# Nanobody design against a Bernardetia sorting-domain protein

The target was a secretion system C-terminal sorting domain-containing protein from Bernardetia, possibly a single domain of it.

Target sequence: MNISKLIFALIFTLGFTFNSFATNVNTIKDVNEFTTTFSTKINNQATANIQNNQGTVIVTLTNEQGNILQERTITSENIKYTISLESLPKGTYFLQVRGEEKSSYETYYVN

Starting nanobody, numbered sequentially: EVQLVESGGGVVQPGGSLRLSCVASRITPSLHWNAWYRQTPGNQRDWLATIFGDDFIYYADSVKGRFTVSRDNAKNTVYLQMNSLRPEDTALYYCRDMAQQYWGQGTLVTVSS

Predicted structure:
């Protein structure tokens, strides 16, 4: 049994419960409504343009095998996050911006 | 949060076939981007296949031609059809949701005479 995961889940539940008792029902805000647009591949680079980020999102570059090649946590409200595809082996790569409730992703092919 | 449940594992003779299923236990957007892995004791998980949308399916060389991935969006299910099974295919098989990076609990496949 992983006690850390149990404690984490309990804290999450209690925080949610406290918000129900202590908060005004008209002020519940629990969804990060960020948007992401992705560039085409230009000069062996790809860009995720993240806008209206109200929390934490994770940007990953993943290969066909599901290996995470790069990972970055983003807390900026607006950012253009650029990655290089130069020197990567031939294949398809996935650039993902992942929030708690949703994820956006785009594919890039390297010759 | 999403939980993935694999099923369809079992005991089969060499040369036999099995179909594994991966079902999301809560509603997710279609299991659009998923992968299958397997693991033997004392080893890291080995990648087997990736399905991305309708157009991109990738296989490891060790299973290409014998294993096939498919998806039924109406059932929120991804399948792994395994044909021409060999003893070295004996392993715990996992599916993984790549959109939210969740793993299933695994289903055991044993290939023995």
């Amino acid at each position: 049994m992983n006690i850390s995961k149990l404690i984490f889940a309990l804290i999450f539940t209690l925080g949610f419960t406290f918000n129900s008792f202590a908060t005004n029902v008209n002020t519940i805000k629990d969804v990060n409504e960020f948007t992401t647009t992705f560039s085409t591949k230009i000069n062996n680079q790809a860009t995720a343009n993240i806008q209206n980020n109200q929390g934490t999102v994770i940007v990953t570059l993943t290969n066909e095998q599901g290996n995470i090649l790069q990972e970055r946590t983003i807390t900026s409200e607006n950012i253009k996050y650029t990655i290089s595809l130069e020197s990567l082996p031939k294949g398809t790569y996935f650039l993902q911006v992942r929030g708690e409730e949703k994820s956006s992703y785009e594919t890039y092919y390297v010759n | 949060e999403v939980q993935l449940v694999e099923s369809g594992g079992g005991v089969v003779q060499p040369g036999g076939s099995l179909r594994l299923s991966c079902v999301a236990s809560r509603i997710t957007p279609s299991l659009h981007w998923n992968a299958w892995y397997r693991q033997t004791p004392g080893n890291q998980r080995d990648w087997l296949a990736t399905i991305f949308g309708d157009d991109f399916i990738y296989y490891a060389d060790s299973v290409k031609g014998r294993f096939t991935v498919s998806r039924d969006n109406a059932k929120n299910t991804v399948y792994l059809q395994m044909n021409s099974l060999r003893p070295e295919d004996t392993a715990l098989y996992y599916c993984r949701d790549m959109a939210q990076q969740y793993w299933g609990q695994g289903t055991l496949v044993t290939v023995s005479s």

All structures and outcomes here are computed predictions, and none has been checked by experiment.

## The CDRs and the target's strands and loops

Round 1 combined W33->P in CDR1 with A99->L in CDR3, and ranked worse than its parent, the starting design. W33 had rested against target T62, F94, Q96 and Y105, while A99 touched Y105 and hydrogen-bonded through its backbone to Q96 and S103. The variant had no reliable pose, and neither substitution could be singled out.

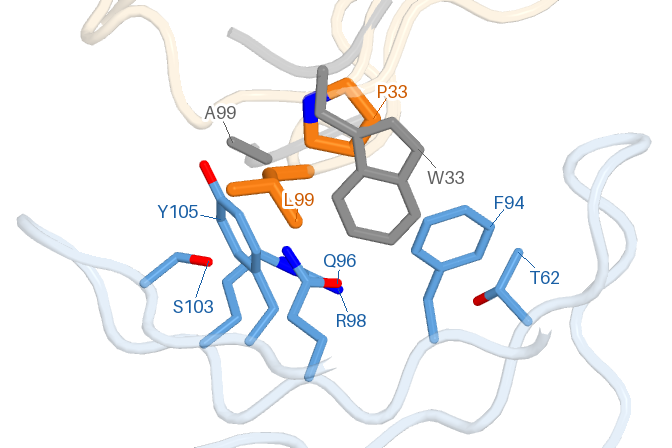
W33->P and A99->L are overlaid on the parent's pose near target F94, Q96 and Y105, with old side chains gray, new ones orange and target residues blue. Each close-up shows one of several predicted models, with close polar atoms joined by dashes; the text follows the consensus of the predictions, so the two can differ.

In round 2, F52->G in CDR2 was predicted to be tolerated, and the parent was kept. The ring's packing against target F94, Y105 and T107 all but vanished. Compensation may have come from binder F56, which settled against F94 and Y105, and binder G53, whose backbone bonded to Y105.

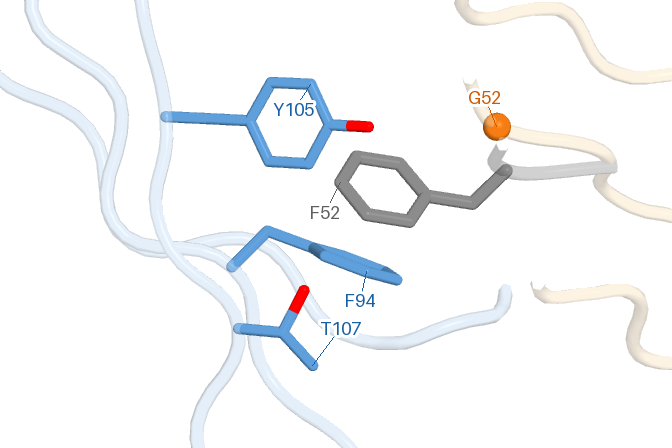
F52->G is shown with target F94, Y105 and T107.

Round 3 tried T50->D in CDR2, which ranked far lower. T50 had hydrogen-bonded to the backbone of target E64, and the variant could not be placed with confidence. A carboxylate probably suited this site poorly, since it normally cannot donate a hydrogen bond and would sit near an acidic residue.

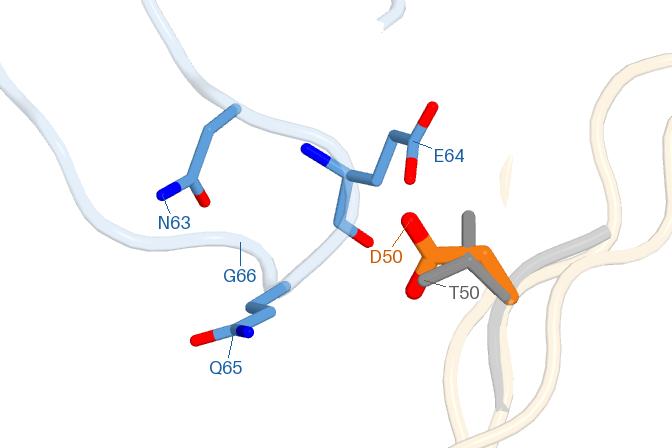
T50->D is overlaid on the parent's pose beside target E64, Q65 and G66.

Round 4 joined Y58->H in CDR2 to M98->L and A99->M in CDR3. It ranked about level and was not kept. H58 traded tyrosine's packing on target E64 and bond to T92 for a hydrogen bond to E64. L98 and M99 still touched target G66 and Y105 respectively, but their backbone bonds were gone. New contacts from binder H32 and F56 may have offset the losses.

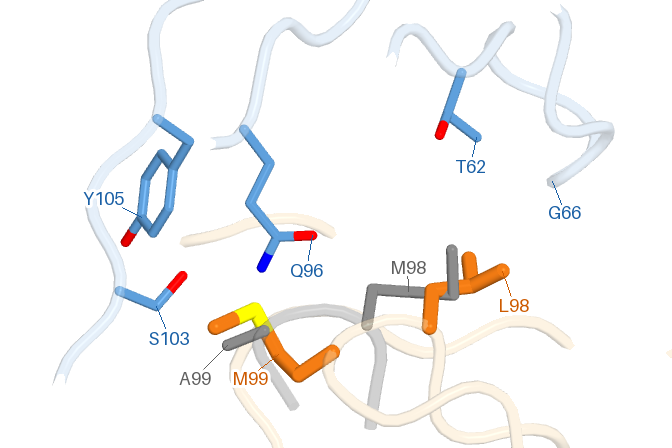
M98->L and A99->M are shown with target G66, Q96, S103 and Y105.

With R96->T, Q100->R and Q101->A in CDR3, round 5 was predicted to be severely damaging. Binder R96 had bonded to the backbone of target G66, and both glutamines had lain against target R98. No dependable pose emerged. Placing one arginine near another may have been unfavorable, but the substitutions were not separated.

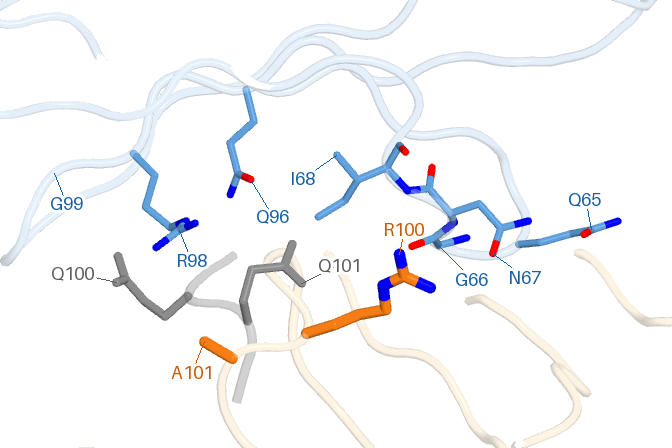
Q100->R and Q101->A are overlaid on the parent's pose near target G66, Q96 and R98.

Round 6, comprising F52->W and Y58->F in CDR2 and A99->L in CDR3, also ranked far worse. It enlarged the ring facing target F94, removed the hydroxyl that bonded to target T92 and added bulk near target Y105. With the pose uncertain, the cause remained open.

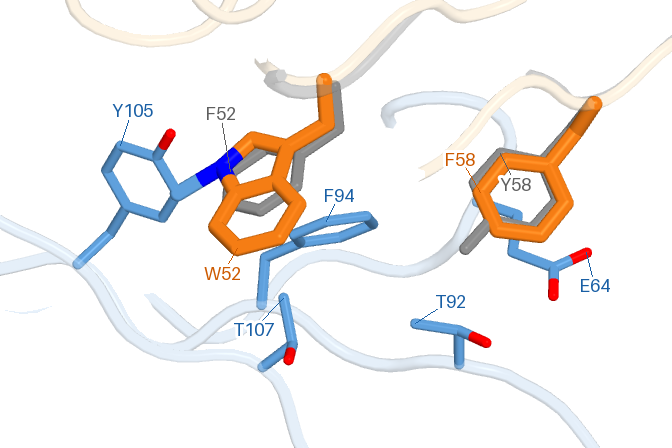
F52->W and Y58->F are shown with target E64, T92, F94 and Y105.

Round 7 made Y58->K alone in CDR2. The variant was expected to be a stronger binder and became the parent. Lysine gave up the hydrogen bond to target T92 but still lay along E64, now forming a salt bridge with it. Complementing that negative charge was the likely benefit.

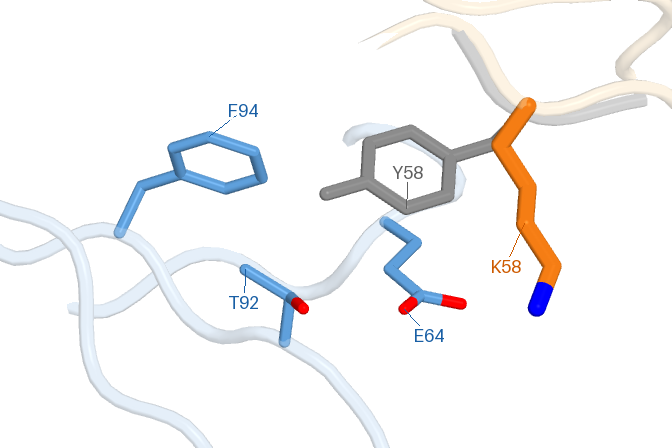
Y58->K is shown with target E64, T92 and F94.

## CDR3, its neighbors and the surface around target R98

In round 8, Q101->W in CDR3 ranked far below the parent. Glutamine had rested against target R98, and the tryptophan variant yielded no trustworthy pose. The larger ring may not have fitted among the binder side chains then surrounding it.

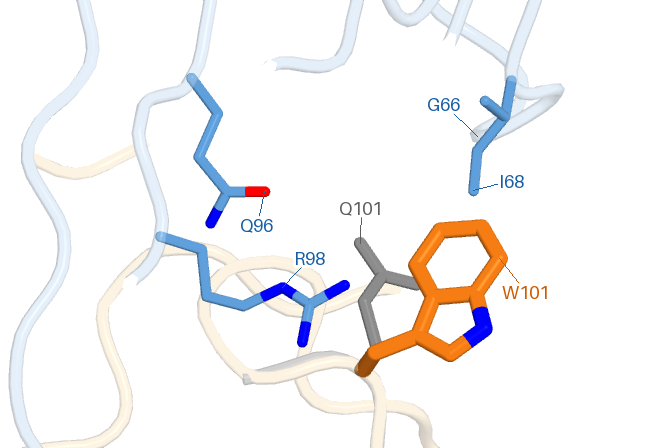
Q101->W is overlaid on the parent's pose near target G66, I68, Q96 and R98.

Round 9 paired T28->A in CDR1 with Q100->W in CDR3. The modelled interface improved, and both were carried forward. Position 28 made no lasting target contact in either form. Where Q100 had only brushed the target, W100 packed against R98, E101, K102 and S103, although binder K58's salt bridge was absent from this model. A broad ring suits the long side chains of arginine and lysine, making W100 the plausible contributor, though it was not tried alone.

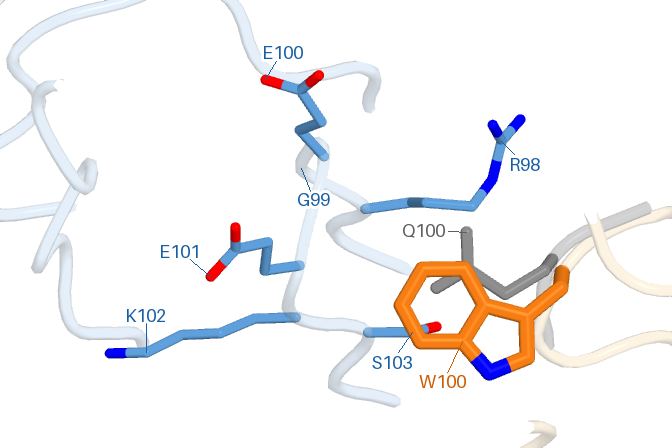
Q100->W is shown with the target stretch from R98 to S103.

The modelled interface deteriorated sharply in round 10, with F52->V and F56->Q in CDR2 and M98->Q in CDR3. V52 still reached target F94 and Y105 but lost T107. Q56 abandoned phenylalanine's packing on target E64, T92 and F94, and Q98 lost the backbone bond to target Q96 and barely reached G66. Shrinking position 52 had perhaps been acceptable earlier only because F56 could compensate.

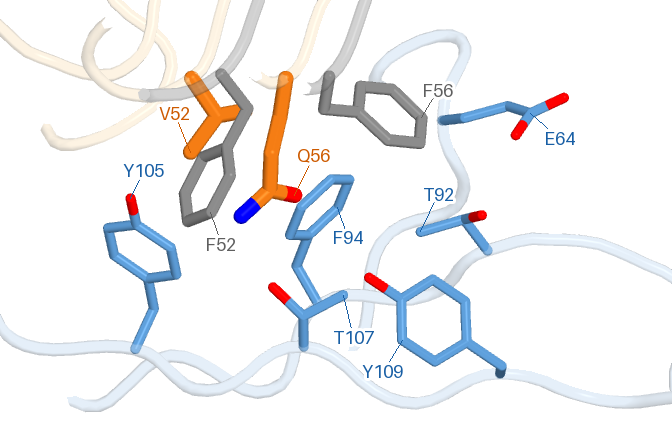
F52->V and F56->Q are shown with target E64, T92, F94, Y105 and T107.

Round 11, D54->T in CDR2, left the ranking essentially unchanged and was not adopted. Neither residue engaged the target steadily, which probably explained why removing the charge mattered little.

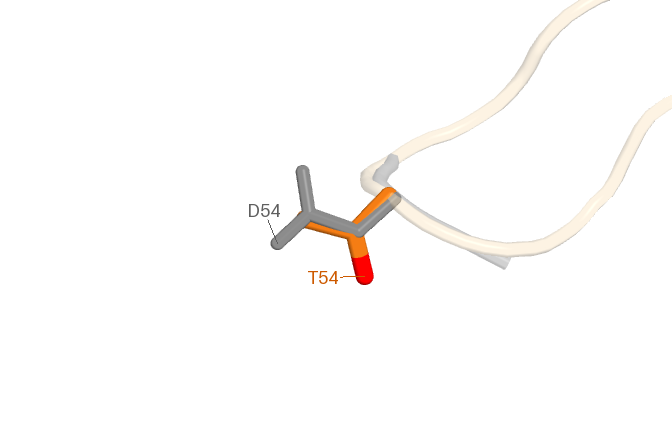
D54->T is shown with the parent overlaid on the new pose and no target residue near enough to draw.

Round 12 combined W33->P in CDR1 with M98->F and Q101->W in CDR3. It was predicted to be advantageous and became the parent. P33 retained target F94 and Y105 but released T62 and Q96. W101 took up both, packing on T62, I68 and R98 and hydrogen-bonding to Q96. F98 kept methionine's contacts and added target F94. In CDR1, binder R26, L31 and H32 gained hydrogen bonds to target E100, Y105 and S103, respectively.

Since Q101->W alone had ranked far lower, removing W33 may have made room for it. The parent had also gained A28 and W100 in the meantime, so this coupling remained an inference.

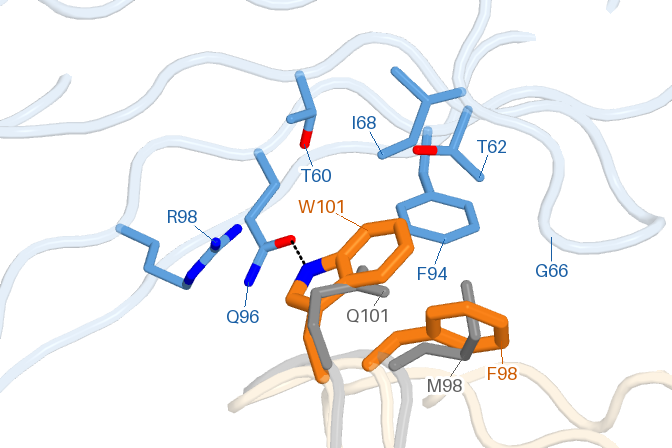
M98->F and Q101->W are shown with target T62, G66, I68, F94, Q96 and R98.

## The CDRs along target E100 to Y105

Round 13 introduced L31->E in CDR1 and A99->L in CDR3, and ranked far worse. Both positions kept their backbone bonds, to target Y105 and Q96 respectively, and leucine added packing on S103 and Y105. However, binder H32 lost target S103, and binder R26 lost its bond to the backbone of target E100.

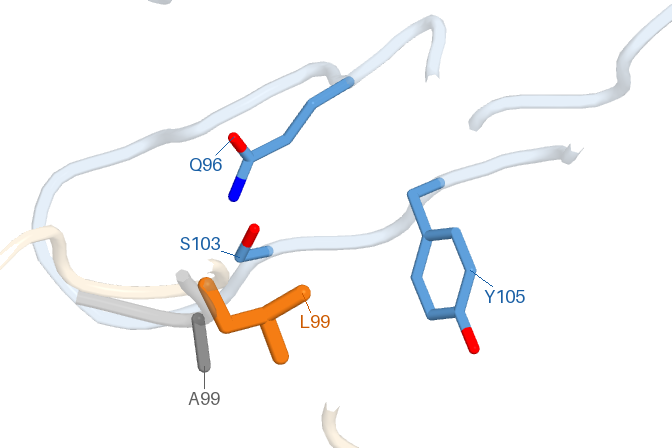
A99->L is shown with target Q96, S103 and Y105.

Round 14 isolated A99->L, which was expected to give a much weaker binder. L99 kept the bond to target Q96 and pressed against S103, while the same H32 and R26 contacts disappeared. Leucine may have displaced CDR1 from this strand. Size alone seemed an insufficient explanation, as methionine had been tolerated within round 4.

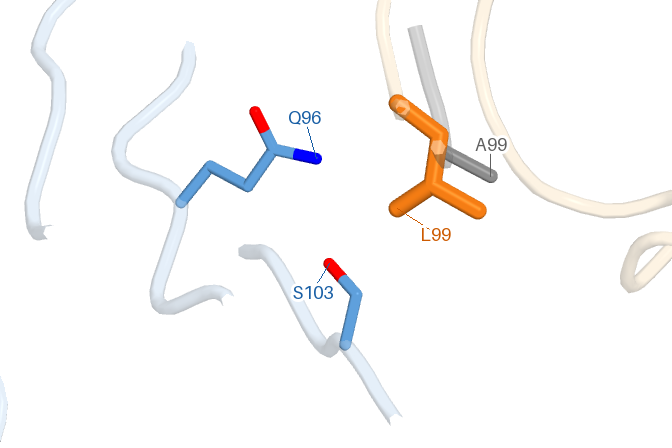
A99->L is shown with target Q96 and S103.

In round 15, A28->L in CDR1 with G53->S in CDR2 was predicted to be strongly damaging. Position 28 stayed clear of the target, and S53 still hydrogen-bonded to target Y105, though no longer through its backbone. Binder framework residue W47 lost target E64, and R26 again lost E100. Replacing glycine may have altered the CDR2 turn, but neither substitution was isolated.

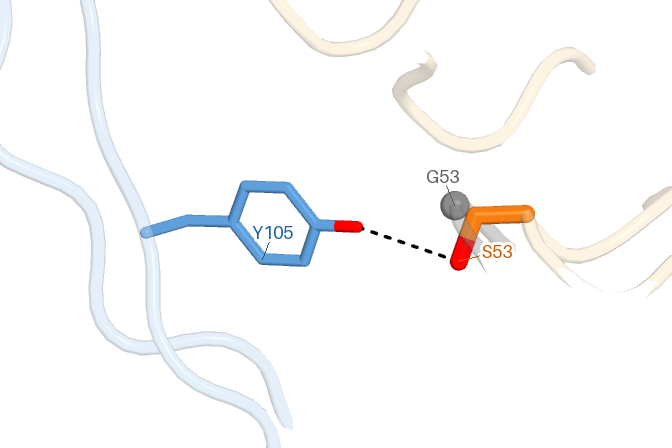
G53->S is shown with target Y105.

Round 16 tested L31->E by itself in CDR1, and it ranked much lower. The backbone bond to target Y105 dwindled to a marginal contact, and binder R26 lost target E100, despite extra packing by binder W100 and W101. Leucine's nonpolar side chain may have helped position the loop in a way glutamate could not.

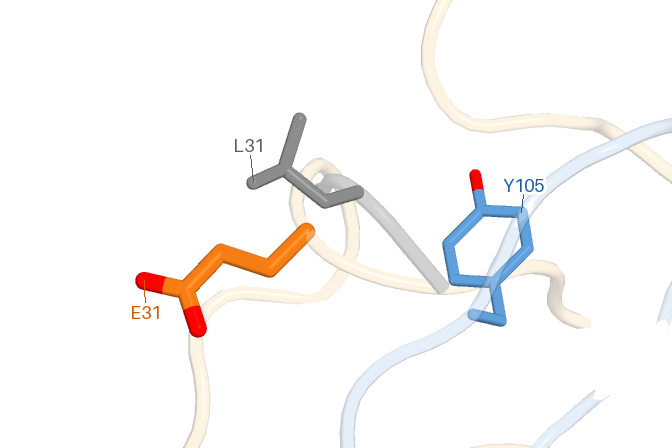
L31->E is shown with target Y105.

Round 17 combined R26->S in CDR1 with A99->Y in CDR3. The pair was predicted to be tolerated, and the parent stayed. Serine gave up the bond to target E100 and a salt bridge with target E101. Y99 lost the bond to target Q96 but bonded to the E101 backbone and packed on K102 and S103, as binder W100 withdrew from E101 and K102. One hold on this loop apparently replaced another.

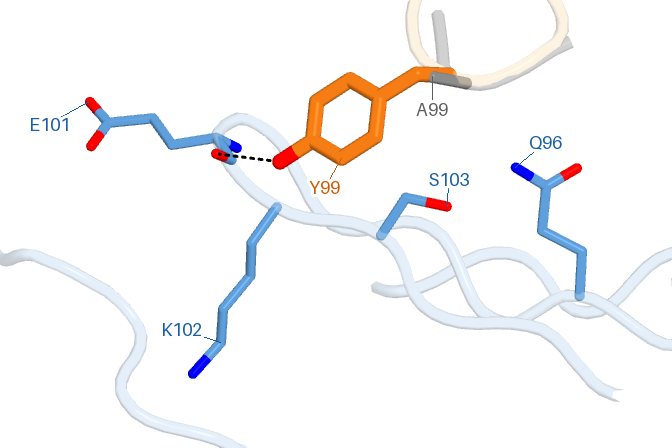
A99->Y is shown with target Q96, E101, K102 and S103.

Round 18 made H32->S in CDR1 with F98->Y and W101->N in CDR3, and the modelled interface deteriorated markedly. Y98 kept its packing and bonded to the backbone of target G66 instead of to Q96. S32 lost target S103 and only grazed Y105, while N101 retained none of tryptophan's contacts. Losing those rings probably cost the most, although the substitutions were not tested separately.

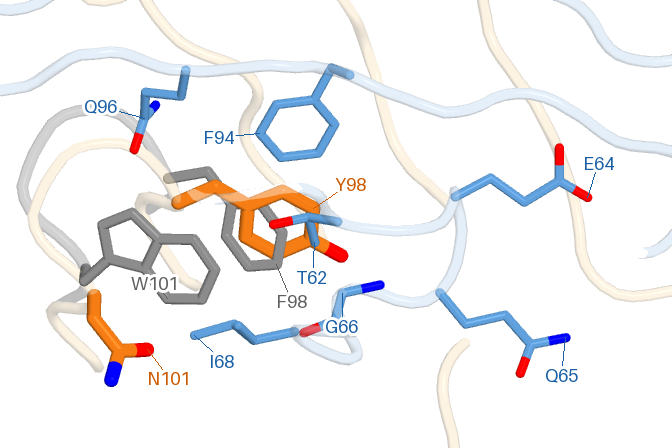
F98->Y and W101->N are shown with target T62, G66, I68, F94 and Q96.

## The overall interface

The best design came from round 12 and carried T28->A, W33->P, Y58->K, M98->F, Q100->W and Q101->W. It ranked far above the start, with a confidently predicted interface that included K58's salt bridge.

Final sequence: EVQLVESGGGVVQPGGSLRLSCVASRIAPSLHPNAWYRQTPGNQRDWLATIFGDDFIKYADSVKGRFTVSRDNAKNTVYLQMNSLRPEDTALYYCRDFAWWYWGQGTLVTVSS

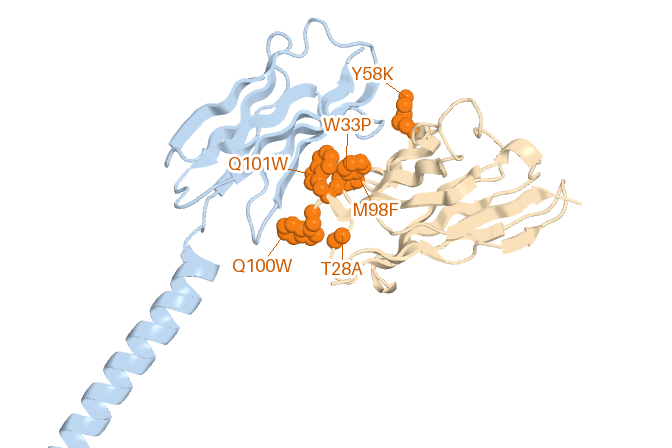
The final complex is shown with the target pale blue, the binder pale orange and the substituted side chains as orange spheres.

The predictions favored an aromatic CDR3, with F98 on target G66 and F94, W100 over target E101 to S103, and W101 against target T62, I68, Q96 and R98. W101 ranked well only in a design that also had P33 and F98, so these are best kept together.

Around target E64 and Q65, the models favored a positive charge at binder position 58 and an uncharged hydrogen-bonding residue at 50, supported by framework Y37 and W47. Along target S103 and Y105, they favored keeping binder L31, H32 and G53. Binder A99 supplied a backbone bond to target Q96, while position 54 appeared permissive.

The predictions argued against acidic residues at binder positions 31 and 50 and against leucine at 99. More tentatively, they disfavored removing both CDR2 phenylalanines, or replacing H32 and W101 together with small polar residues.